# Designing a minibinder against QueH

The target is epoxyqueuosine reductase QueH from the Patescibacteria group, possibly a single domain of it.

Target sequence: MTKPKMLLHVCCGVCSAYVPEKLLPDYEVTVYFENSNLYPKNEFFKRLEAARVMAEKFNLPFITADYEPAKWYAEVRGLSHEPERGVRCVKCIAHRLDKTMSFAQNNDFSWTATTLSVSRRKNADQINALGFELAQKYKINFLGKDWKKENGEKISQNRAREAGIYRQNYCGCVYSLNTEKTTR

Starting binder: NNDKYFSPKATAESLQEFFEEGSEEAEDFTKDVLKVLGKKRSKEIAKAAKKYPEELKKLKKLTDEYFKNQ

Predicted structure:
């Protein structure tokens, strides 16, 4: 019996450094970089390159979605005042997972997952609820995980540091650059 | 504080791409960028955009409009 094909949405190099190891025993994994929330464009490419390096270390196919910040902005428009992890971030995550599952459906992937829950700044229950809902829409499977468990965030950070790839400590969307919202 | 991640040049270049599209989203997004970054950073972006004559004019106009009452 062959392993089912999984399209793994990755958000950055750090989150790519651990999760594939946990999936490879059970899945044929392809890494999918879809992050039109990232701003400005050089931040998109810095995180893309870091994720590409990690995919190469795991010998995994690496697919880059188009950088479409205008389409992303259409989904979060009018929500600049919302707090982090609020409605804006829900729509941001939903947009990225929706594009991932659309791609998976059109390219014969039977499973999907996301590395978003590696970060302590992300709510795994919220992400997984969105993933399960979208999986029903696309009639595809979603593996709901909290990748922070079993020290996953620390392992990810250590491996990213050892690999010498770009690491960051903020979401990466323009709204996450607002120091007033971050420190007050 | 995320000042170490802020690049005026990269931000100007990315906003240029939105202006080239000419969509209503481009202006609304630009206003969000200016609001989030504040006056000092927005002026740095406008200065960095000087090598993009048409986009510089639009960015400078929006920057001036957004901050004229502050």
């Amino acid at each position: 019996m062959t392993k089912p094909k999984m399209l793994l949405h990755v958000c950055c190099g750090v989150c790519s450094a651990y999760v594939p190891e946990k999936l490879l025993p059970d899945y044929e994994v392809t890494v999918y970089f879809e992050n039109s929330n990232l701003y400005p464009k050089n931040e998109f490419f810095k995180r893309l390159e870091a994720a590409r390096v990690m995919a190469e270390k795991f010998n995994l196919p690496f697919i880059t979605a188009d950088y479409e910040p205008a389409k992303w902005y259409a989904e979060v428009r009018g929500l600049s005042h919302e707090p982090e992890r609020g409605v804006r971030c829900v729509k941001c995550i939903a947009h990225r997972l929706d594009k991932t599952m659309s791609f998976a459906q059109n390219n014969d992937f039977s499973w999907t997952a996301t590395t978003l829950s590696v970060s302590r700044r992300k709510n795994a229950d919220q992400i997984n609820a969105l993933g399960f809902e979208l999986a029903q829409k696309y009639k595809i499977n979603f593996l709901g995980k909290d990748w922070k468990k079993e020290n996953g965030e620390k392992i990810s950070q250590n491996r990213a540091r050892e690999a010498g790839i770009y690491r960051q400590n903020y979401c990466g969307c323009v709204y996450s650059l607002n120091t007033e919202k971050t420190t007050r | 504080n995320n000042d170490k991640y802020f690049s005026p040049k990269a931000t100007a270049e990315s906003l240029q791409e939105f202006f080239e599209e000419g969509s209503e989203e481009a202006e609304d997004f630009t206003k969000d960028v200016l609001k989030v970054l504040g006056k000092k950073r927005s002026k740095e972006i406008a200065k960095a955009a000087k090598k993009y004559p048409e986009e510089l004019k639009k960015l400078k106009k929006l920057t001036d409009e957004y901050f004229k009452n502050q």

All structures and effects described here are predicted rather than measured, and may not reflect real binding.

## Helices 1 and 2 and the N-terminal loop

The first mutation is Leu34→Phe, in binder helix 2, where leucine makes no steady target contact. With it applied, predicted binding goes up, and the variant becomes the best design so far. Phenylalanine makes no steady contact either, so the interface does not explain the gain; it may improve the binder's own packing.

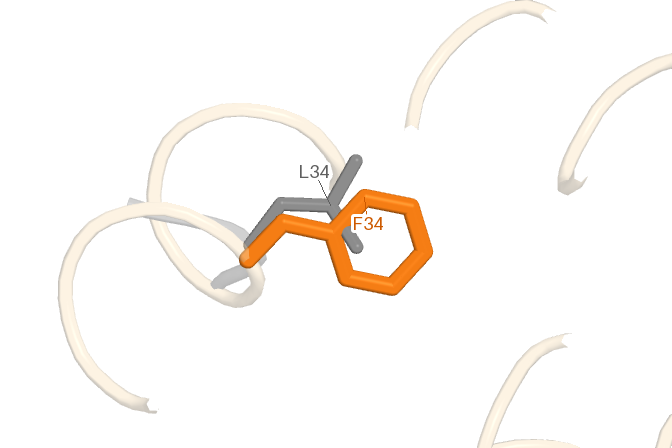
Leu34→Phe, with no target residue close enough to draw; close-ups show old side chains in gray, new ones in orange and target residues in blue. Dashes in these pictures mark polar contacts in a single prediction; the discussion ignores those that don't recur across predictions.

Next come Tyr5→His, Ala10→Arg and Glu17→Phe together. Binder Tyr5 lies against target Tyr166, Gln168 and Tyr170 and hydrogen-bonds to Asn169. In helix 1, Ala10 touches target Asn42 and Glu17 forms a salt bridge with target Lys41. The model's guess is that the trio weakens binding, so it is dropped. His5 only grazes target Asn169, Arg10 still touches Asn42, and Phe17 rests on Lys41, Tyr67 and Pro69. Losing the tyrosine's broad contact or the charge pair could be responsible, but the variant cannot separate them.

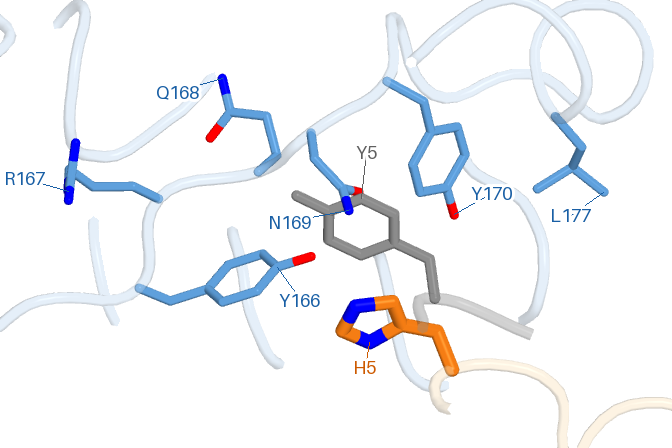
Tyr5→His beside target Tyr166, Gln168, Asn169 and Tyr170.

Leu15→Ile changes a helix 1 residue that packs against target Tyr39 and shares a backbone hydrogen bond with it. There is reason to expect binding to be neither stronger nor weaker, and leucine stays. Ile15 hardly reaches that tyrosine, but binder Val33 now touches it, perhaps compensating.

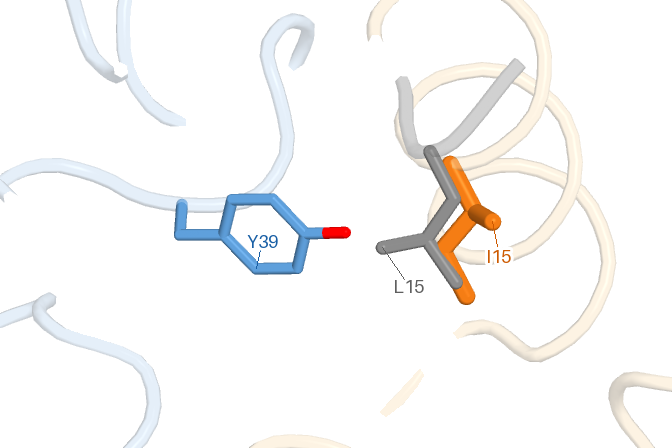
Leu15→Ile beside target Tyr39.

## The edge near target Leu177 and Asn178

Val36→Pro alters helix 2, where valine sits against target Tyr175 and has a backbone hydrogen bond with Asn178. Against the target, this variant is predicted to perform far worse than the best design so far. Pro36 only brushes target Asn178, the binder shifts, and contacts as distant as binder Tyr5 with target Tyr166 disappear. Proline lacks a backbone NH and probably distorts the helix here.

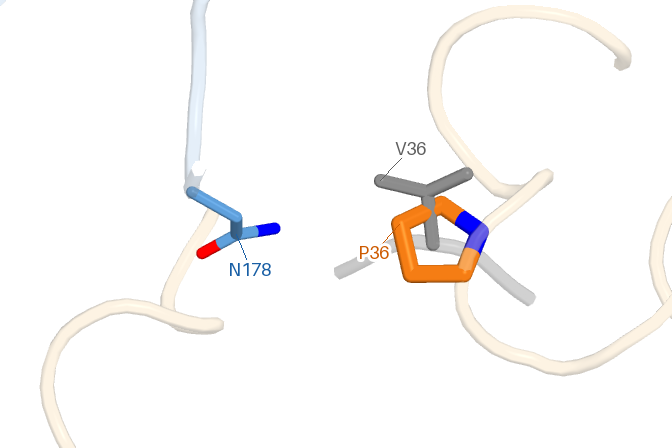
Val36→Pro near target Asn178, with the old binder laid onto the new pose.

In helix 3, Arg41→Val replaces a side chain that just reaches target Leu177. If this mutation is made, modelled binding goes down, so arginine is kept. Val41 has no steady target contact, and the binder resettles, trading some contacts for others. So light a touch hardly explains the loss; β-branched valine may simply suit the helix less well.

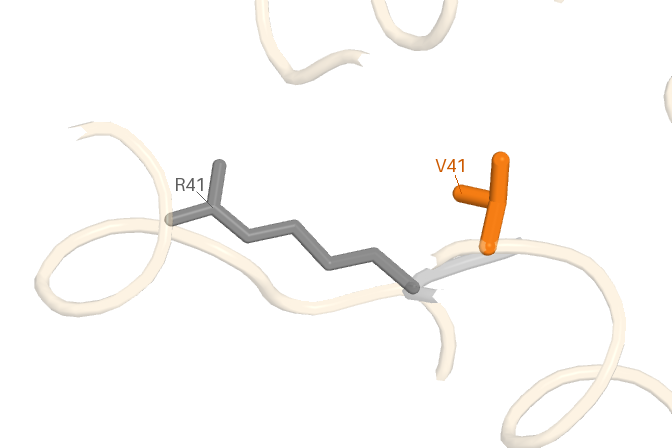
Arg41→Val, with the old binder laid onto the new pose and no target residue close enough to draw.

## Around target Tyr39, Lys41 and His81

Glu17→Trp revisits the binder's salt bridge with target Lys41, this time alone. The prediction is that it weakens binding, and it is discarded. Trp17 leans on target Pro69 instead. Both aromatics tried here give up the charge pair, which suggests that added nonpolar contact is a poor substitute.

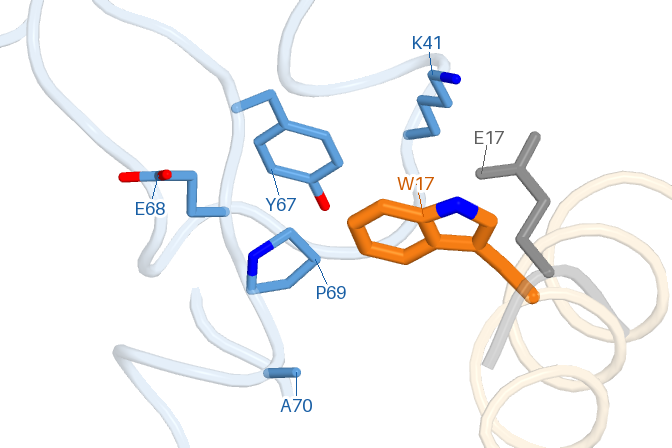
Glu17→Trp near target Lys41, Tyr67 and Pro69.

Another variant combines Thr11→Ile, Ala46→Leu and Thr63→Met. Binder Thr11, in helix 1, skims target Tyr39 and Pro40, while Ala46 in helix 3 and Thr63 in helix 4 have no steady target contact. The set is expected to make binding stronger, and all three mutations are carried forward. In a shifted pose, Ile11 packs against both target residues and gains a backbone hydrogen bond with Tyr39; Leu46 and Met63 remain off the interface. A larger nonpolar side chain plausibly suits those rings, though the other mutations may contribute through the fold.

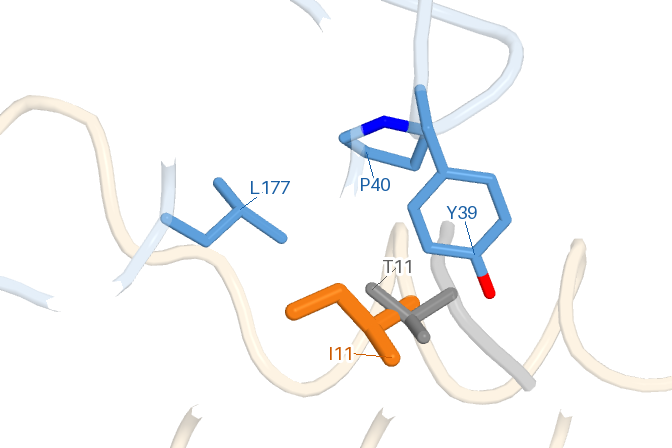
Thr11→Ile beside target Tyr39 and Pro40.

Asn2→Asp, Val33→Ile and Lys35→Tyr are then made together. Binder Asn2 hydrogen-bonds to target Thr179, Val33 lightly touches target Tyr39 and Val174, and Lys35 hydrogen-bonds to target Ser80 and His81. This variant's computed binding is on par with the best design so far, and it is not adopted. Asp2 has no steady contact, Ile33 settles against target Tyr39, and Tyr35 lies on Ser80 and His81, keeping a hydrogen bond to the histidine. Gains and losses may cancel, or each may be small.

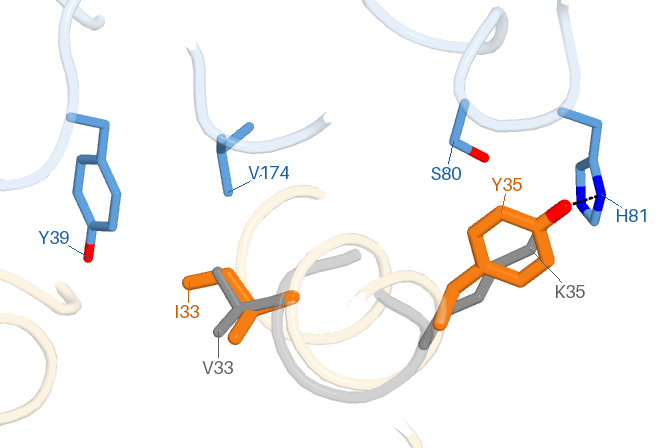
Lys35→Tyr and Val33→Ile near target Ser80, His81, Tyr39 and Val174.

## Where helix 1 meets helix 2

Glu25→Val changes a helix 2 residue that lies along target Arg77 and forms a salt bridge with it. If it is applied, binding is predicted to fall, so glutamate stays. Val25 touches target Tyr73 instead, and binder Phe18 and Phe19 lose some contacts. The missing charge pair is a likely cause.

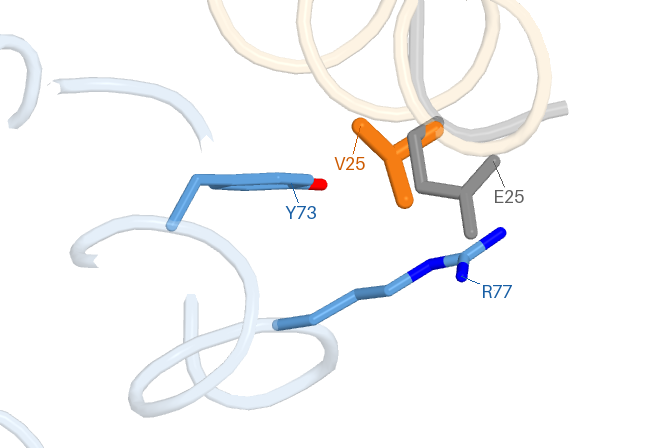
Glu25→Val near target Tyr73 and Arg77.

Glu25→Arg reverses the charge of that same partner of target Arg77. The model's guess is that this weakens binding, and it is set aside. Arg25 reaches target Tyr73, Ala74 and Arg77, but brings two positive charges close together. With valine also faring worse, the shared explanation is probably loss of the acid, to which repulsion may add.

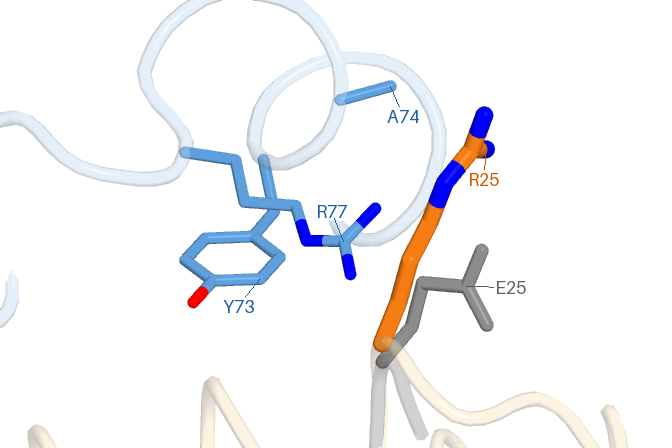
Glu25→Arg near target Tyr73, Ala74 and Arg77.

Ser23→Pro falls at the start of helix 2, where serine has no steady target contact. There is reason to expect stronger binding, and this becomes the best design so far. Pro23 also stays off the target, but binder Phe18 moves from target Lys41 and Tyr67 to Ala70 and Tyr73, and binder Asn2 gains a hydrogen bond to the backbone of target Ser176. Proline fits well in a helix's first turn, where its missing NH costs little, and may steady this junction.

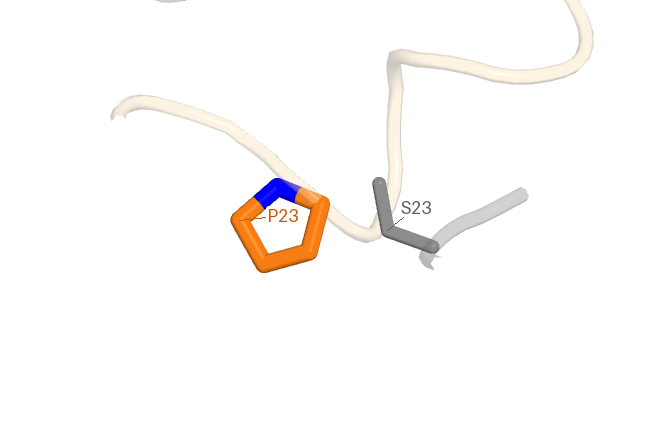
Ser23→Pro, with no target residue close enough to draw.

Glu21→Tyr changes the end of helix 1, where glutamate touches target Glu68 and Ala70 and hydrogen-bonds to the Ala70 backbone. Its modelled performance is worse than that of the best design so far, so it is rejected. Tyr21 keeps only the packing against target Ala70. The glutamate may be capping the target helix that begins there, a job better suited to a carboxylate than a ring.

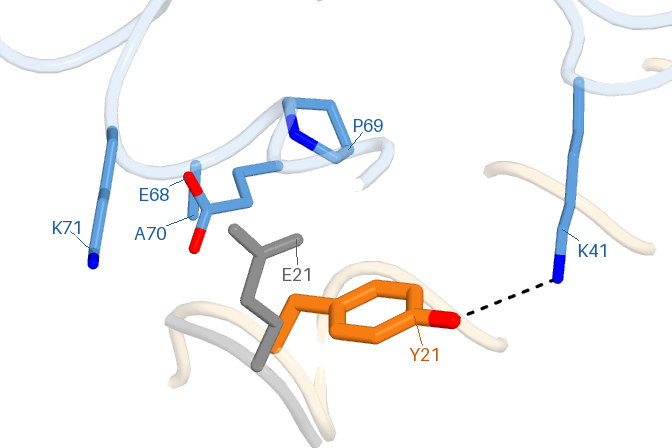
Glu21→Tyr near target Glu68, Pro69 and Ala70.

## The aromatic patch and the N-terminal loop

Phe29→Tyr adds a hydroxyl to a helix 2 ring nestled against target Tyr39, Tyr73 and Val174. With this mutation, predicted binding drops sharply, and phenylalanine is retained. Tyr29 touches the same residues, while binder Leu15 and Glu21 lose their hydrogen bonds to target Tyr39 and Ala70. The local contacts do not explain so large a drop, but burying a polar group without a partner could.

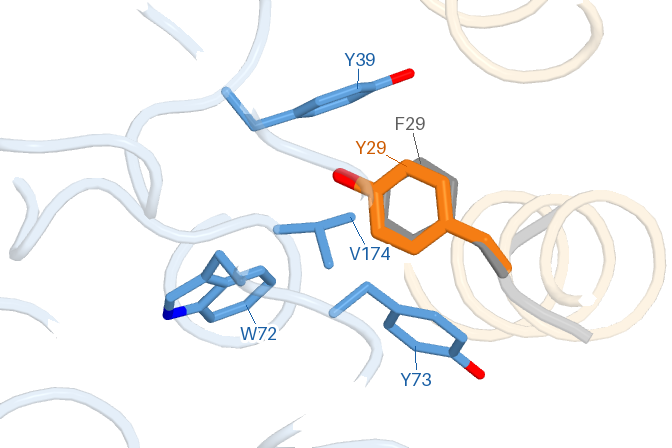
Phe29→Tyr among target Tyr39, Trp72, Tyr73 and Val174.

Asn2→Asp now appears alone, replacing the residue that hydrogen-bonds to the backbone of target Ser176. The prediction is that binding is essentially unchanged, and asparagine stays. Asp2 makes no steady contact, suggesting that this bond at the chain's tip adds little.

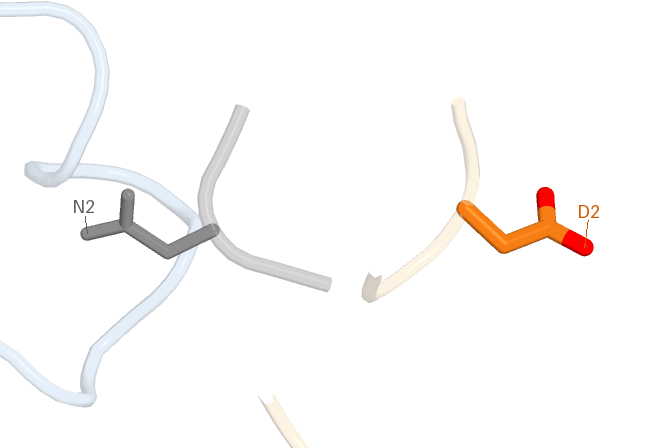
Asn2→Asp, with the old binder laid onto the new pose and no target residue close enough to draw.

Asp28→Glu, Phe29→Arg and Asp32→Glu together alter one face of helix 2. Binder Asp28 contacts target Tyr73 and forms a salt bridge with Arg77, Phe29 occupies the nonpolar patch, and Asp32 hydrogen-bonds to target Tyr73 and Tyr175. Binding is expected to be far weaker, and the variant is dropped. The model cannot place this binder reliably, so its new contacts are unknown. A charge at position 29 is a natural suspect, given the result with tyrosine, but the longer acids could also be at fault.

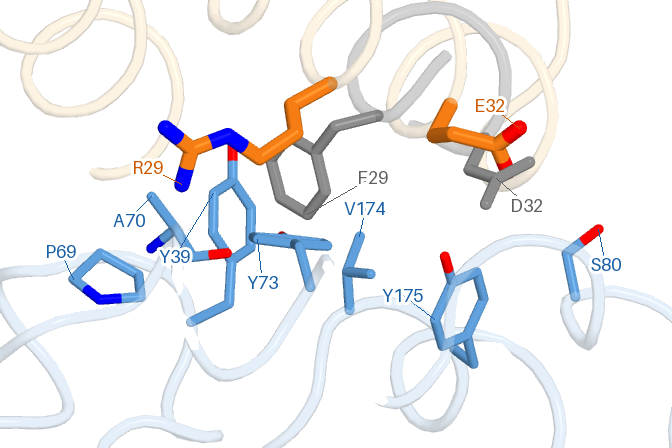
Phe29→Arg and Asp32→Glu near target Tyr39, Tyr73, Val174 and Tyr175.

## What this target wants from a binder

The best design overall carries Thr11→Ile, Ser23→Pro, Leu34→Phe, Ala46→Leu and Thr63→Met. It is predicted to bind far better than the starting design, with a confidently modelled interface.

Final binder: NNDKYFSPKAIAESLQEFFEEGPEEAEDFTKDVFKVLGKKRSKEILKAAKKYPEELKKLKKLMDEYFKNQ

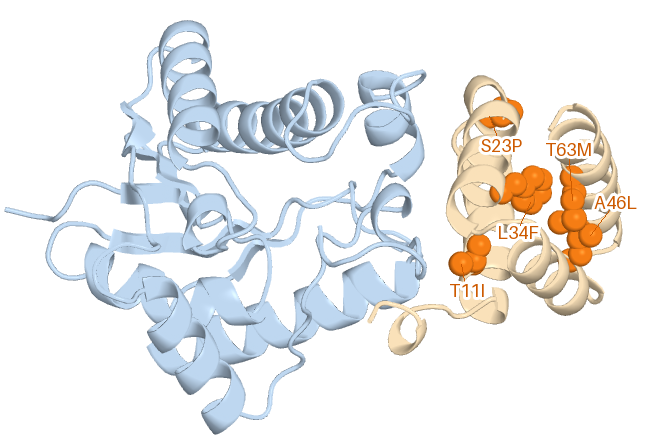
The final complex, with the target in pale blue, the binder in pale orange and side chains that differ from the start as orange spheres.

The predictions favor a nonpolar center: binder Phe29 against target Tyr39, Tyr73 and Val174, with Val36 on target Tyr175. Ile11 on target Tyr39 and Pro40 fits this picture, though it is never tested alone. Binder Phe18 and Tyr5 extend the aromatic contact to target Pro69 and Tyr170, respectively.

Around that center, they favor acids: binder Glu17 for target Lys41, Glu21 for the target Ala70 backbone, and Glu25 near target Arg77, although that salt bridge is absent from the final model. Binder Asp28 pairs with target Arg77 and Asp32 with target Tyr73 and Tyr175, but their separate contributions are untested. Off the interface, Phe34 and Pro23 are favored, perhaps because they support the fold.

The changes to avoid, on these predictions, are a polar group at binder position 29, proline at 36, valine at 41, and replacing the glutamates at 17, 21 or 25 with nonpolar, aromatic or positive side chains like those tried.